User: The target is an unannotated protein from an Actinomycetes bacterium, and the sequence I have may be just one domain of it. The binder is an 87-residue minibinder.
Target sequence: MQIPSVVPQATLVSRFPTSDMDLAFVVPEEVSAESVRATILQATPTDQQSGWVAAQVELFDVFRSEQLGLGLKSLAFSLRFQAFDRTLTDEEVTEVRLKIIDAVEQQHRGHLRS
Starting binder: DRRLRGELRVLPPGERPPPAARHFPLAVVEAERYSGITAEEIYDLARRAGARYASRSPDGRRYYVYFEDADDHLRFMRALFRLRRAR

Predicted starting complex, target first:
Amino acid sequence: MQIPSVVPQATLVSRFPTSDMDLAFVVPEEVSAESVRATILQATPTDQQSGWVAAQVELFDVFRSEQLGLGLKSLAFSLRFQAFDRTLTDEEVTEVRLKIIDAVEQQHRGHLRS
Amino acid sequence: DRRLRGELRVLPPGERPPPAARHFPLAVVEAERYSGITAEEIYDLARRAGARYASRSPDGRRYYVYFEDADDHLRFMRALFRLRRAR
């Protein structure tokens, strides 16, 4: 069995449940999905003081319709979070959700669909 | 009873919806991205989300699901993705 040519960095493994949420944003067409994903990641606490492991952020839908308005599109993301040392509380998850929404709205003129 | 939401019509492969519905919000689903989920399961999710028409491309690689309401489209895509993660 061959060892991979690139040794993966150690992945932090939590024994605590993930907290999952989905967010969908309406943004101007010129806003890339990758820039919104980066904003979401930057708004997620990842330091050891907060106890969060890391965010997994996956785009699962890009949607365009006249019902959204001219020059706009919808980007839907699945977000998965967990902590190293605890189960995240509903209050903690809600606080991060609000920070993410605020960051996307401010940086990309986005609006939460749901 | 779901009569107030309308009923999903599954069209023959490659068939387009009636002209009045061709401007409807549309989900284009790549089958290989959702391997492990059957066509029947996709149509069931579409029906529950309020889709009006659905079809599969002739080569089976794509599903086309039409909604009158963009919010129903989002509800469908969320349900579909969550099912994928459960598999």
């Amino acid at each position: 069995m061959q060892i991979p040519s690139v040794v993966p960095q150690a992945t932090l493994v939590s024994r605590f449940p993930t907290s999952d949420m989905d967010l969908a944003f309406v943004v101007p067409e010129e806003v890339s999905a990758e820039s919104v994903r980066a904003t979401i990641l930057q708004a997620t606490p990842t330091d050891q003081q907060s106890g969060w492991v890391a965010a997994q952020v996956e785009l699962f839908d890009v949607f365009r319709s006249e019902q959204l308005g001219l020059g706009l599109k919808s980007l839907a993301f699945s977000l998965r979070f967990q902590a190293f040392d605890r189960t995240l509380t509903d209050e903690e998850v809600t606080e991060v959700r609000l920070k993410i929404i605020d960051a996307v709205e401010q940086q990309h003129r986005g609006h939460l669909r749901s | 009873d779901r009569r107030l939401r309308g009923e999903l019509r599954v069209l023959p492969p490659g068939e387009r919806p009636p002209p009045a519905a061709r401007h409807f919000p549309l989900a284009v689903v790549e089958a290989e991205r959702y391997s492990g989920i059957t066509a029947e399961e996709i149509y069931d999710l579409a029906r529950r989300a309020g889709a009006r028409y659905a079809s599969r491309s002739p080569d089976g690689r794509r599903y086309y699901v039409y909604f009158e309401d963009a919010d129903d489209h989002l509800r469908f895509m969320r349900a579909l993705f969550r099912l994928r993660r459960a598999r």
What does the binding site look like?

Reply: It is mostly strands, with a short helix and a loop beside them. Target residues D20, D22, E58 and D61 make it acidic, F60 and F63 offer aromatic surface, and R80 and R113 add some positive charge. The binder covers it mainly with its third helix, helped by loop residues such as P25 and R33. All of this is computed, not measured: the structures are models, and each mutation's effect is inferred from how a structure predictor rates the interface. Whether any candidate truly binds is unknown.

User: Take R82L first, on the binder's third helix. How does that candidate do against the starting design, our first incumbent?

Reply: It is predicted to weaken binding by a wide margin, so the incumbent stays. In the starting design, R82 forms a salt bridge with the target's D22. L82 has no reliably placed position in the model. The likely reason is charge: leucine is neutral and cannot pair with an aspartate.

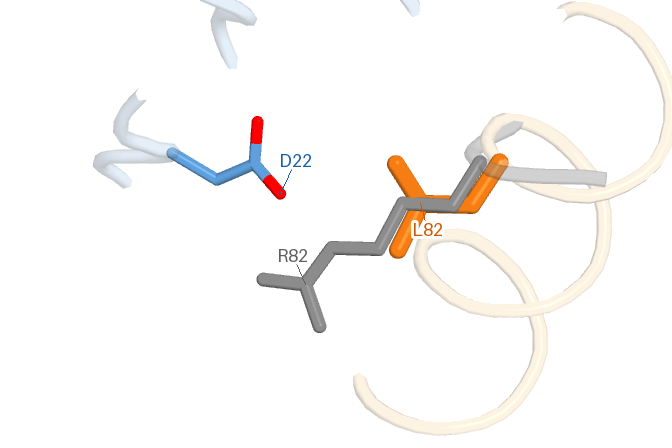
Close-up of R82L with the old side chain in gray, the new one in orange and target residue D22 in blue. Each close-up shows one of several predicted models, with close polar atoms joined by dashes; the text counts only contacts that most of the models share.

User: And H73V, on the same helix?

Reply: This one underperforms badly in silico, and the incumbent is kept. H73 rests against the target's F63, while V73 cannot be placed with confidence. Valine is smaller than histidine and has no polar group, which may be why it suits this spot poorly, but with no clear placement the contacts can't settle it.

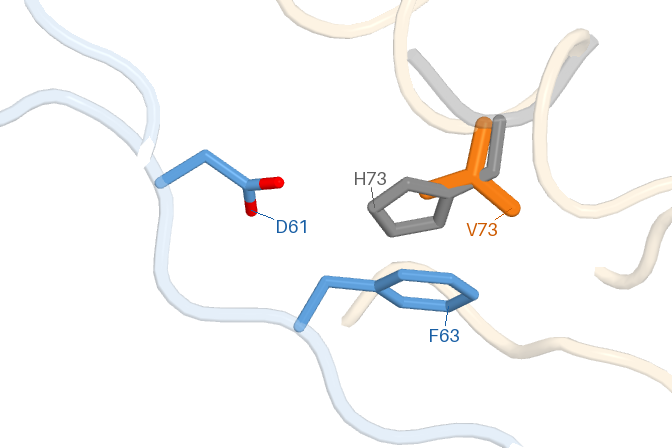
Close-up of H73V, with the variant laid onto the earlier design's pose, beside target residues D61 and F63.

User: What about F81V, further along that helix?

Reply: The predicted effect is positive, and F81V is carried forward in the new incumbent. F81 lies against the target's E58, F60 and S78; V81 keeps only F60. The gains are at neighboring binder residues. The side chain of R78 now hydrogen-bonds to the backbone of S114, and R85 reaches D20 and forms a salt bridge with D22. Perhaps the smaller valine leaves these arginines more room.

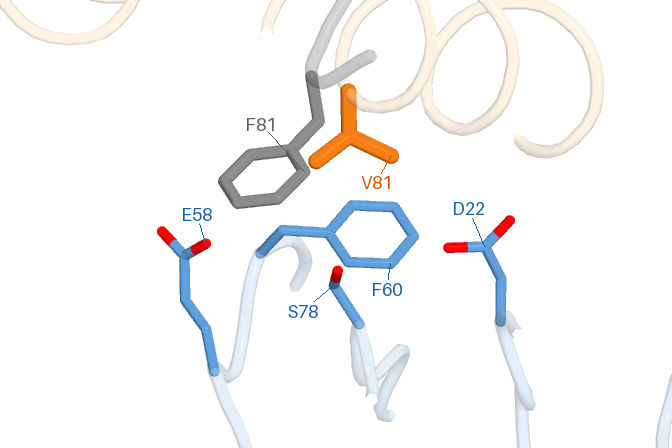
Close-up of F81V with target residues D22, E58, F60 and S78.

User: Next is R84K, which keeps the positive charge. Does it matter?

Reply: It is expected to be a much weaker binder, so the incumbent holds. R84 has a salt bridge with the target's E58, and K84 has one too. The listed contacts therefore don't explain the drop. All they show is that keeping the charge, and even the salt bridge, isn't enough here.

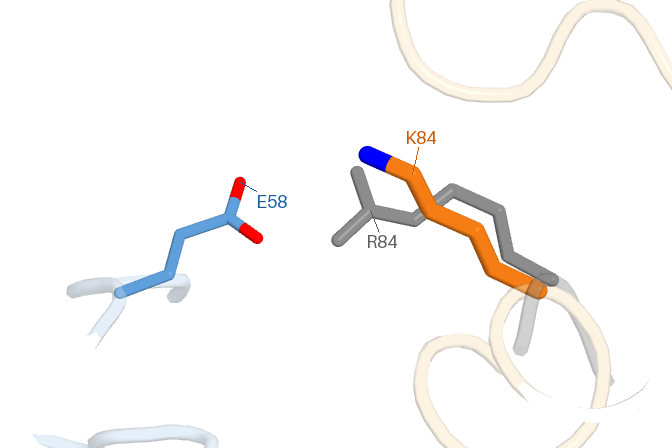
Close-up of R84K with target residue E58.

User: Now a loop position, P25W.

Reply: P25W is expected to hurt, and severely; the incumbent is unchanged. P25 sits against the target's F63. Its replacement has no dependable position in the model, although tryptophan is aromatic and might have been thought a partner for F63. Its much larger size may be the problem.

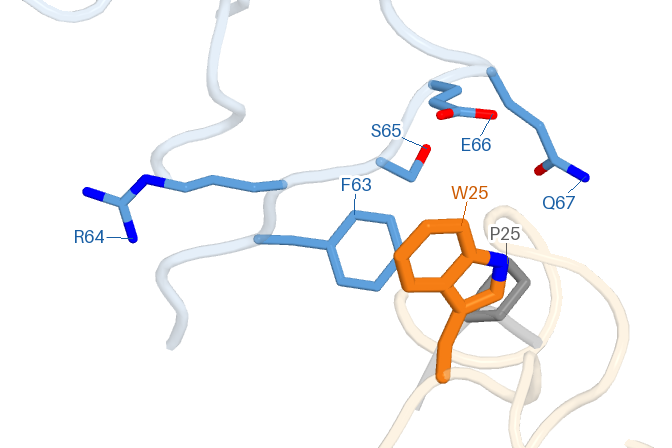
Close-up of P25W with target residues F63, R64, S65, E66 and Q67.

User: Back to position 82, with alanine this time: R82A?

Reply: The predicted effect is negative, though not drastic, and R82 remains. Its salt bridge with the target's D22 disappears, and A82 makes no lasting contact in its place. Like leucine, alanine has no charge to offer the aspartate, which fits both results at this position.

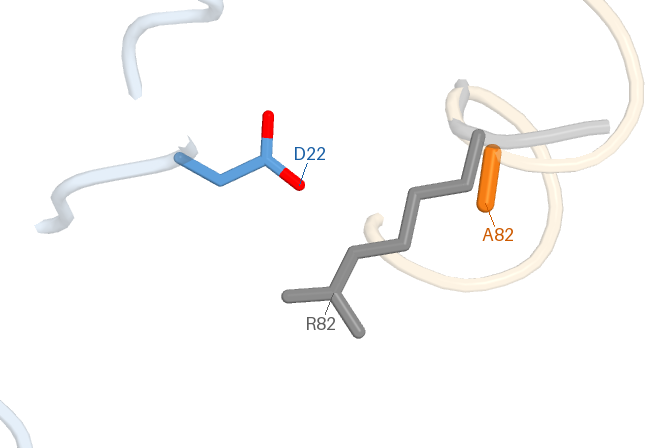
Close-up of R82A with target residue D22.

User: How does R33G fare, in the loop?

Reply: It underperforms the incumbent in silico, so R33 stays. R33 forms a salt bridge with the target's E58. G33 has no side chain and no stable contact with the target. Losing a positive charge that faces an acidic residue is a plausible cause.

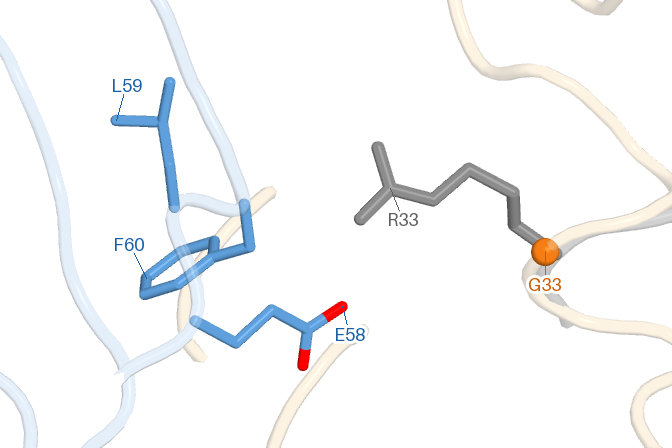
Close-up of R33G with target residues E58, L59 and F60.

User: Position 73 comes up once more, as H73Q.

Reply: H73Q is predicted to strengthen binding and becomes part of the incumbent, alongside F81V. Q73 still lies against the target's F63, as H73 does, and it adds hydrogen bonds to D61 and R113. Elsewhere, P25 now also touches Q67, while the binder's D71 loses its salt bridge with R113. A polar, uncharged side chain that can bond with both an acid and a base seems to suit this spot.

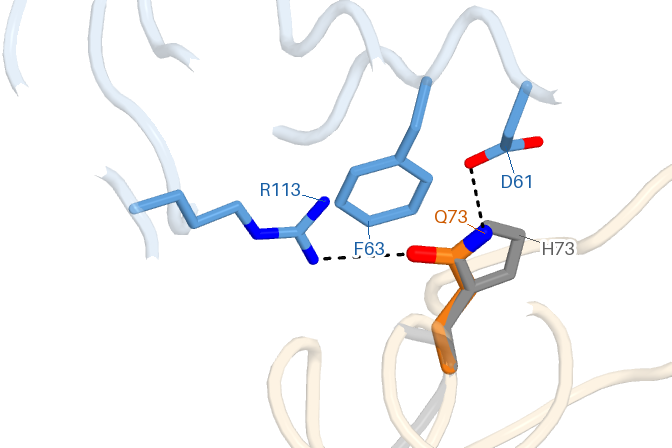
Close-up of H73Q with target residues D61, F63 and R113.

User: Then Y34L, in the loop next to R33?

Reply: It is a far weaker binder by prediction, and the incumbent stands. Y34 has only a marginal contact with the target's F60, and L34 can't be placed with confidence. So slight a contact doesn't account for so large a loss, and its cause remains open.

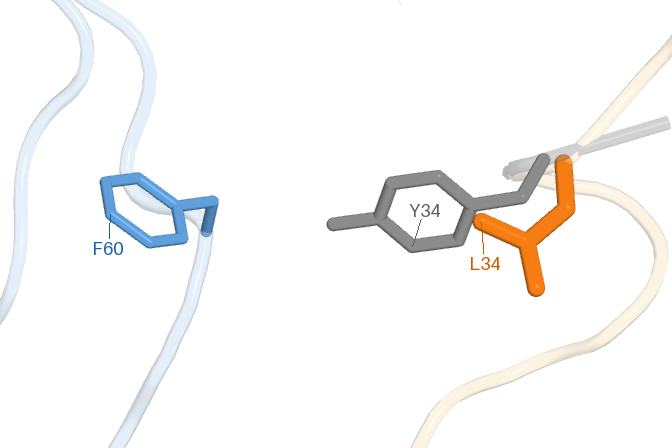
Close-up of Y34L, with the variant laid onto the earlier design's pose, beside target residue F60.

User: What does A70Y do, near the start of the third helix?

Reply: It is expected to hurt a great deal, so A70 is retained. A70 nestles against the target's F63 and Q67, and its backbone hydrogen-bonds to Q67 and R113. For Y70 the model gives no trustworthy position. Tyrosine is far bulkier than alanine, so crowding is a reasonable guess.

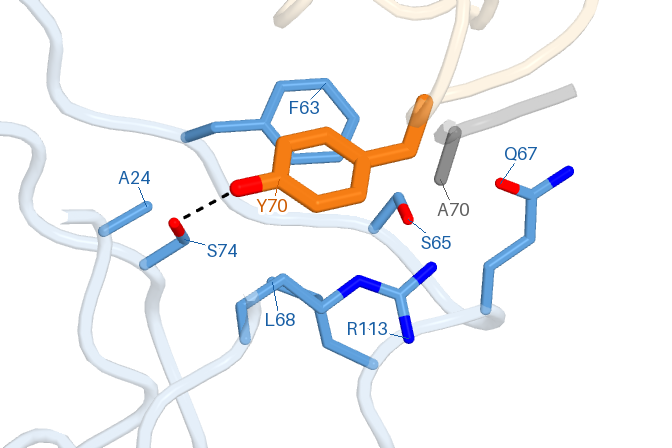
Close-up of A70Y with target residues including F63, Q67, L68 and R113.

User: And methionine at the same place, A70M?

Reply: A70M outperforms the incumbent in silico and replaces it, joining F81V and H73Q. M70 keeps the contacts with the target's F63 and Q67 and both backbone hydrogen bonds, and it also reaches L68. Its longer nonpolar side chain probably helps by covering more of that greasy surface. There are shifts elsewhere: R78 trades a salt bridge with D22 for a side-chain hydrogen bond to D22's backbone, and R85 comes near the like-charged R80.

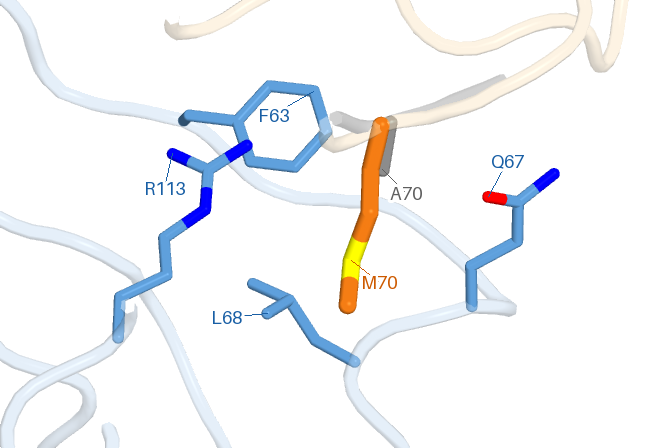
Close-up of A70M with target residues F63, Q67, L68 and R113.

User: P25I puts a branched nonpolar residue in the loop. What is its effect?

Reply: Strongly negative by prediction, and P25 stays in the incumbent. The contacts give no reason. I25 touches the target's F63 and Q67 just as P25 does, R78 regains its salt bridge with D22, and R85 is no longer crowded by R80. Proline is unusually rigid, so the loop's shape may matter, but that is only a guess.

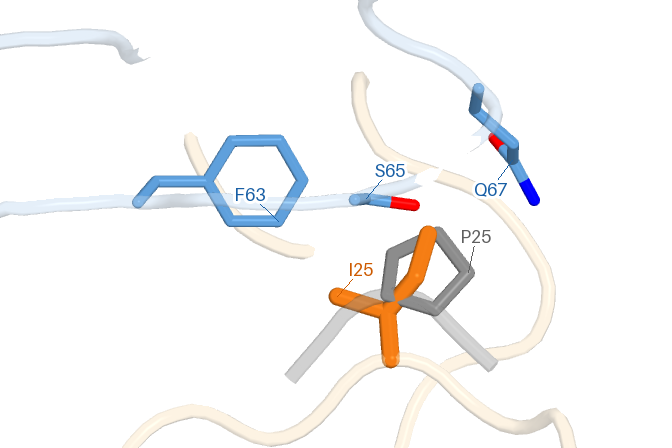
Close-up of P25I with target residues F63, S65 and Q67.

User: Let's look at R85F, toward the end of the helix.

Reply: That candidate underperforms by a large margin in silico, leaving the incumbent in place. R85 has a salt bridge with the target's D22, a hydrogen bond to S78 and contacts with D20 and R80. F85 lies against E58, S78 and R80 instead, and R78 now touches F60. Phenylalanine escapes the like charge of R80, but it can't pair with D22, and that loss probably outweighs the relief.

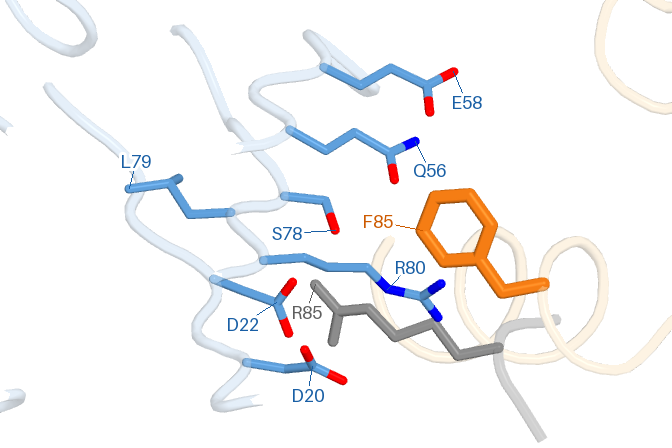
Close-up of R85F with target residues including D20, D22, E58, S78 and R80.

User: R78E reverses a charge on the helix. What happens?

Reply: Predicted binding falls steeply, and the incumbent keeps R78. The side chain of R78 hydrogen-bonds to the backbone of the target's D22 and to S114. E78 has no confident placement. A negative side chain near D22 would likely be repelled.

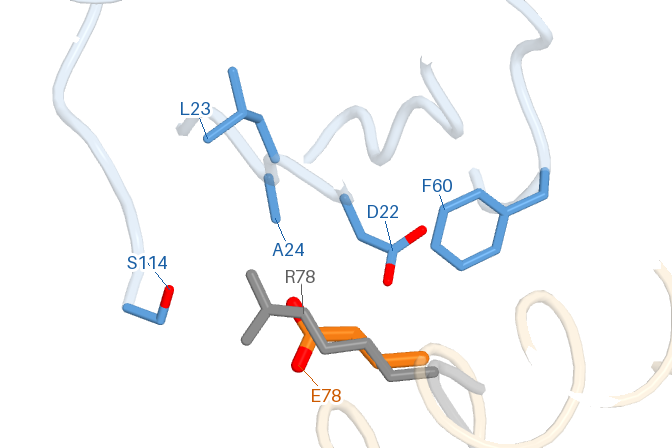
Close-up of R78E, with the variant laid onto the earlier design's pose, beside target residues D22, L23, A24, F60 and S114.

User: P25W was tried before H73Q and A70M were in place. What does it do in the present incumbent?

Reply: It is still expected to make a much weaker binder, so the incumbent goes on unchanged. This time W25 is placed, against the target's F63, S65 and Q67, which is one residue more than P25 touches. R78 also gains contact with F60. Yet the backbones of E68 and M70 lose their hydrogen bonds to Q67, and Q73 loses its bond to R113. The bulky ring may be pushing its surroundings out of place.

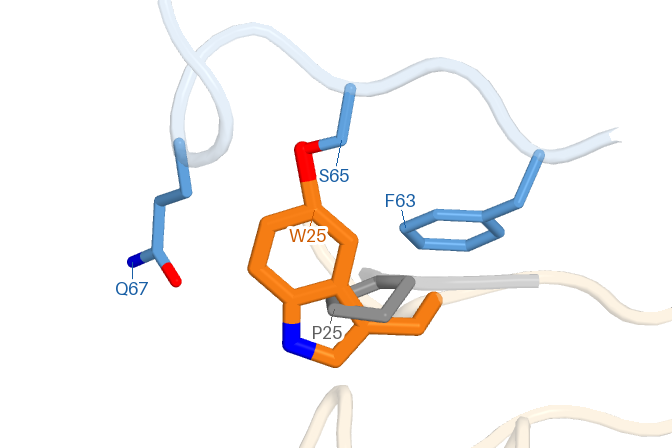
Close-up of P25W in the later incumbent, with target residues F63, S65 and Q67.

User: How about M70S, a short polar residue in place of the methionine?

Reply: M70S is predicted to weaken binding, and M70 is kept. S70 holds on to the target's F63 and Q67 and to both backbone hydrogen bonds, and it even adds a hydrogen bond to Q67. What it gives up is L68. A small polar side chain probably covers this nonpolar patch less well than methionine.

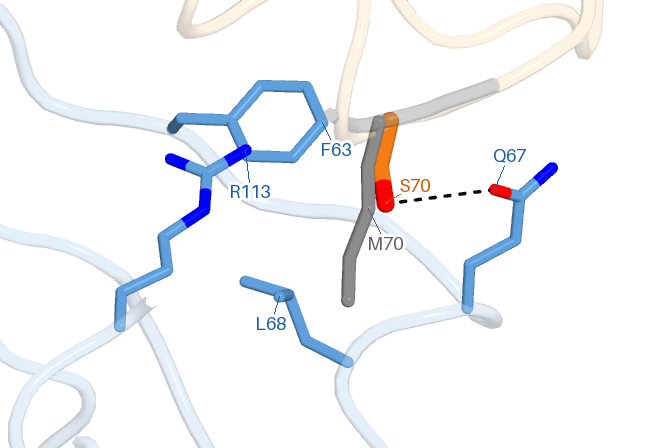
Close-up of M70S with target residues F63, Q67, L68 and R113.

User: And Y34N, at the loop tyrosine?

Reply: The predicted effect is negative, so Y34 stays. N34 loses the faint contact with the target's F60, and R85, some way off, loses both its contact with D20 and its salt bridge with D22. Those losses fit a weaker interface, but the contacts don't show how a change at 34 leads to them.

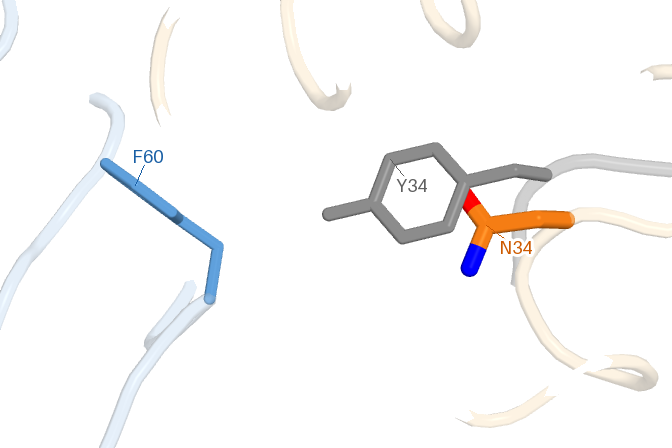
Close-up of Y34N with target residue F60.

User: What becomes of R84V, which removes the charge at 84?

Reply: It is expected to be a weaker binder than the incumbent, which remains as it was. V84 has no lasting contact with the target, so R84's salt bridge with E58 is gone. R85 also loses its salt bridge with D22, while R33 gains contact with F60. Valine's lack of charge is the likeliest reason.

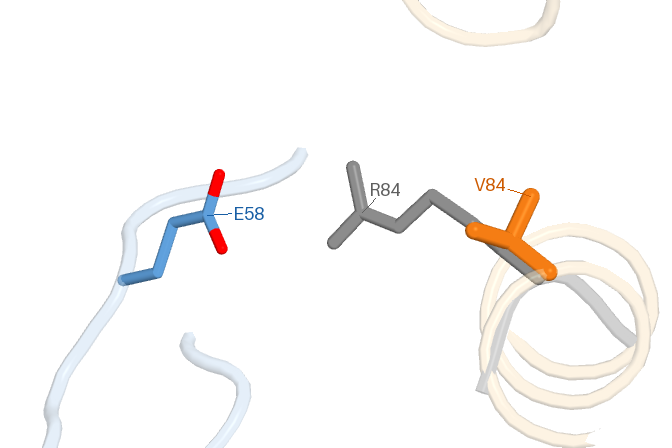
Close-up of R84V with target residue E58.

User: Which design is best overall, then?

Reply: The incumbent that carries A70M, H73Q and F81V. It is predicted to be a far stronger binder than the starting design.
Best design: DRRLRGELRVLPPGERPPPAARHFPLAVVEAERYSGITAEEIYDLARRAGARYASRSPDGRRYYVYFEDMDDQLRFMRALVRLRRAR

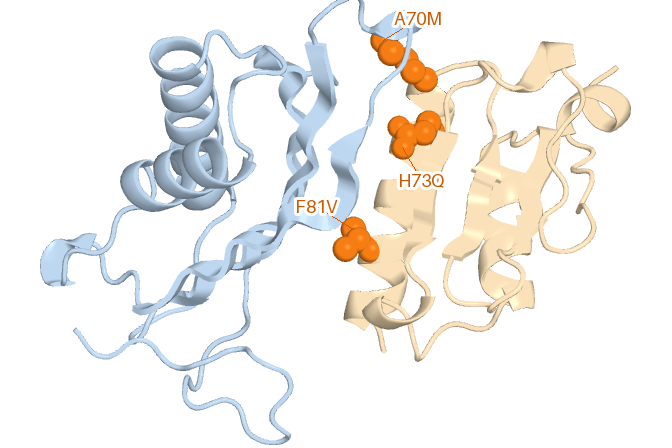
The whole complex, target in pale blue and binder in pale orange, with the side chains that differ from the start shown as orange spheres.

User: So what does this target want from a binder?

Reply: The predictions favor a helix that sets arginines against the acidic strands. R82 and R85 both pair with D22, and R78 bonds to its backbone; every replacement tried at these three positions is predicted to hurt. E58 is met by R84 and by R33 from the loop. At 33, only glycine was tried, and it is expected to weaken binding. At 84, valine loses the salt bridge, but lysine keeps it and still fares much worse, so arginine is favored there for reasons the contacts don't reveal.

Around F63, the needs are more varied. Position 70 favors a medium-length nonpolar side chain: methionine does better than alanine or serine, and tyrosine does badly. Position 73 favors polar glutamine, which bonds to D61 and R113, over histidine, with valine far behind. At 81, against F60, valine is preferred to phenylalanine, possibly because it leaves the nearby arginines more room.

In the loop, P25 and Y34 are best left alone. Tryptophan and isoleucine both fail by a wide margin at 25, even when they touch the same target residues as proline, and leucine and asparagine both lose at 34, where the contact is slight and the cause unclear.

What to avoid, then, is removing or reversing the positive charges that face the acids, and forcing large aromatics into 25 or 70. It is also unwise to judge a mutation by its own contacts alone. F81V touches less of the target than F81 and is still predicted to help, while R84K keeps its salt bridge and is predicted to hurt.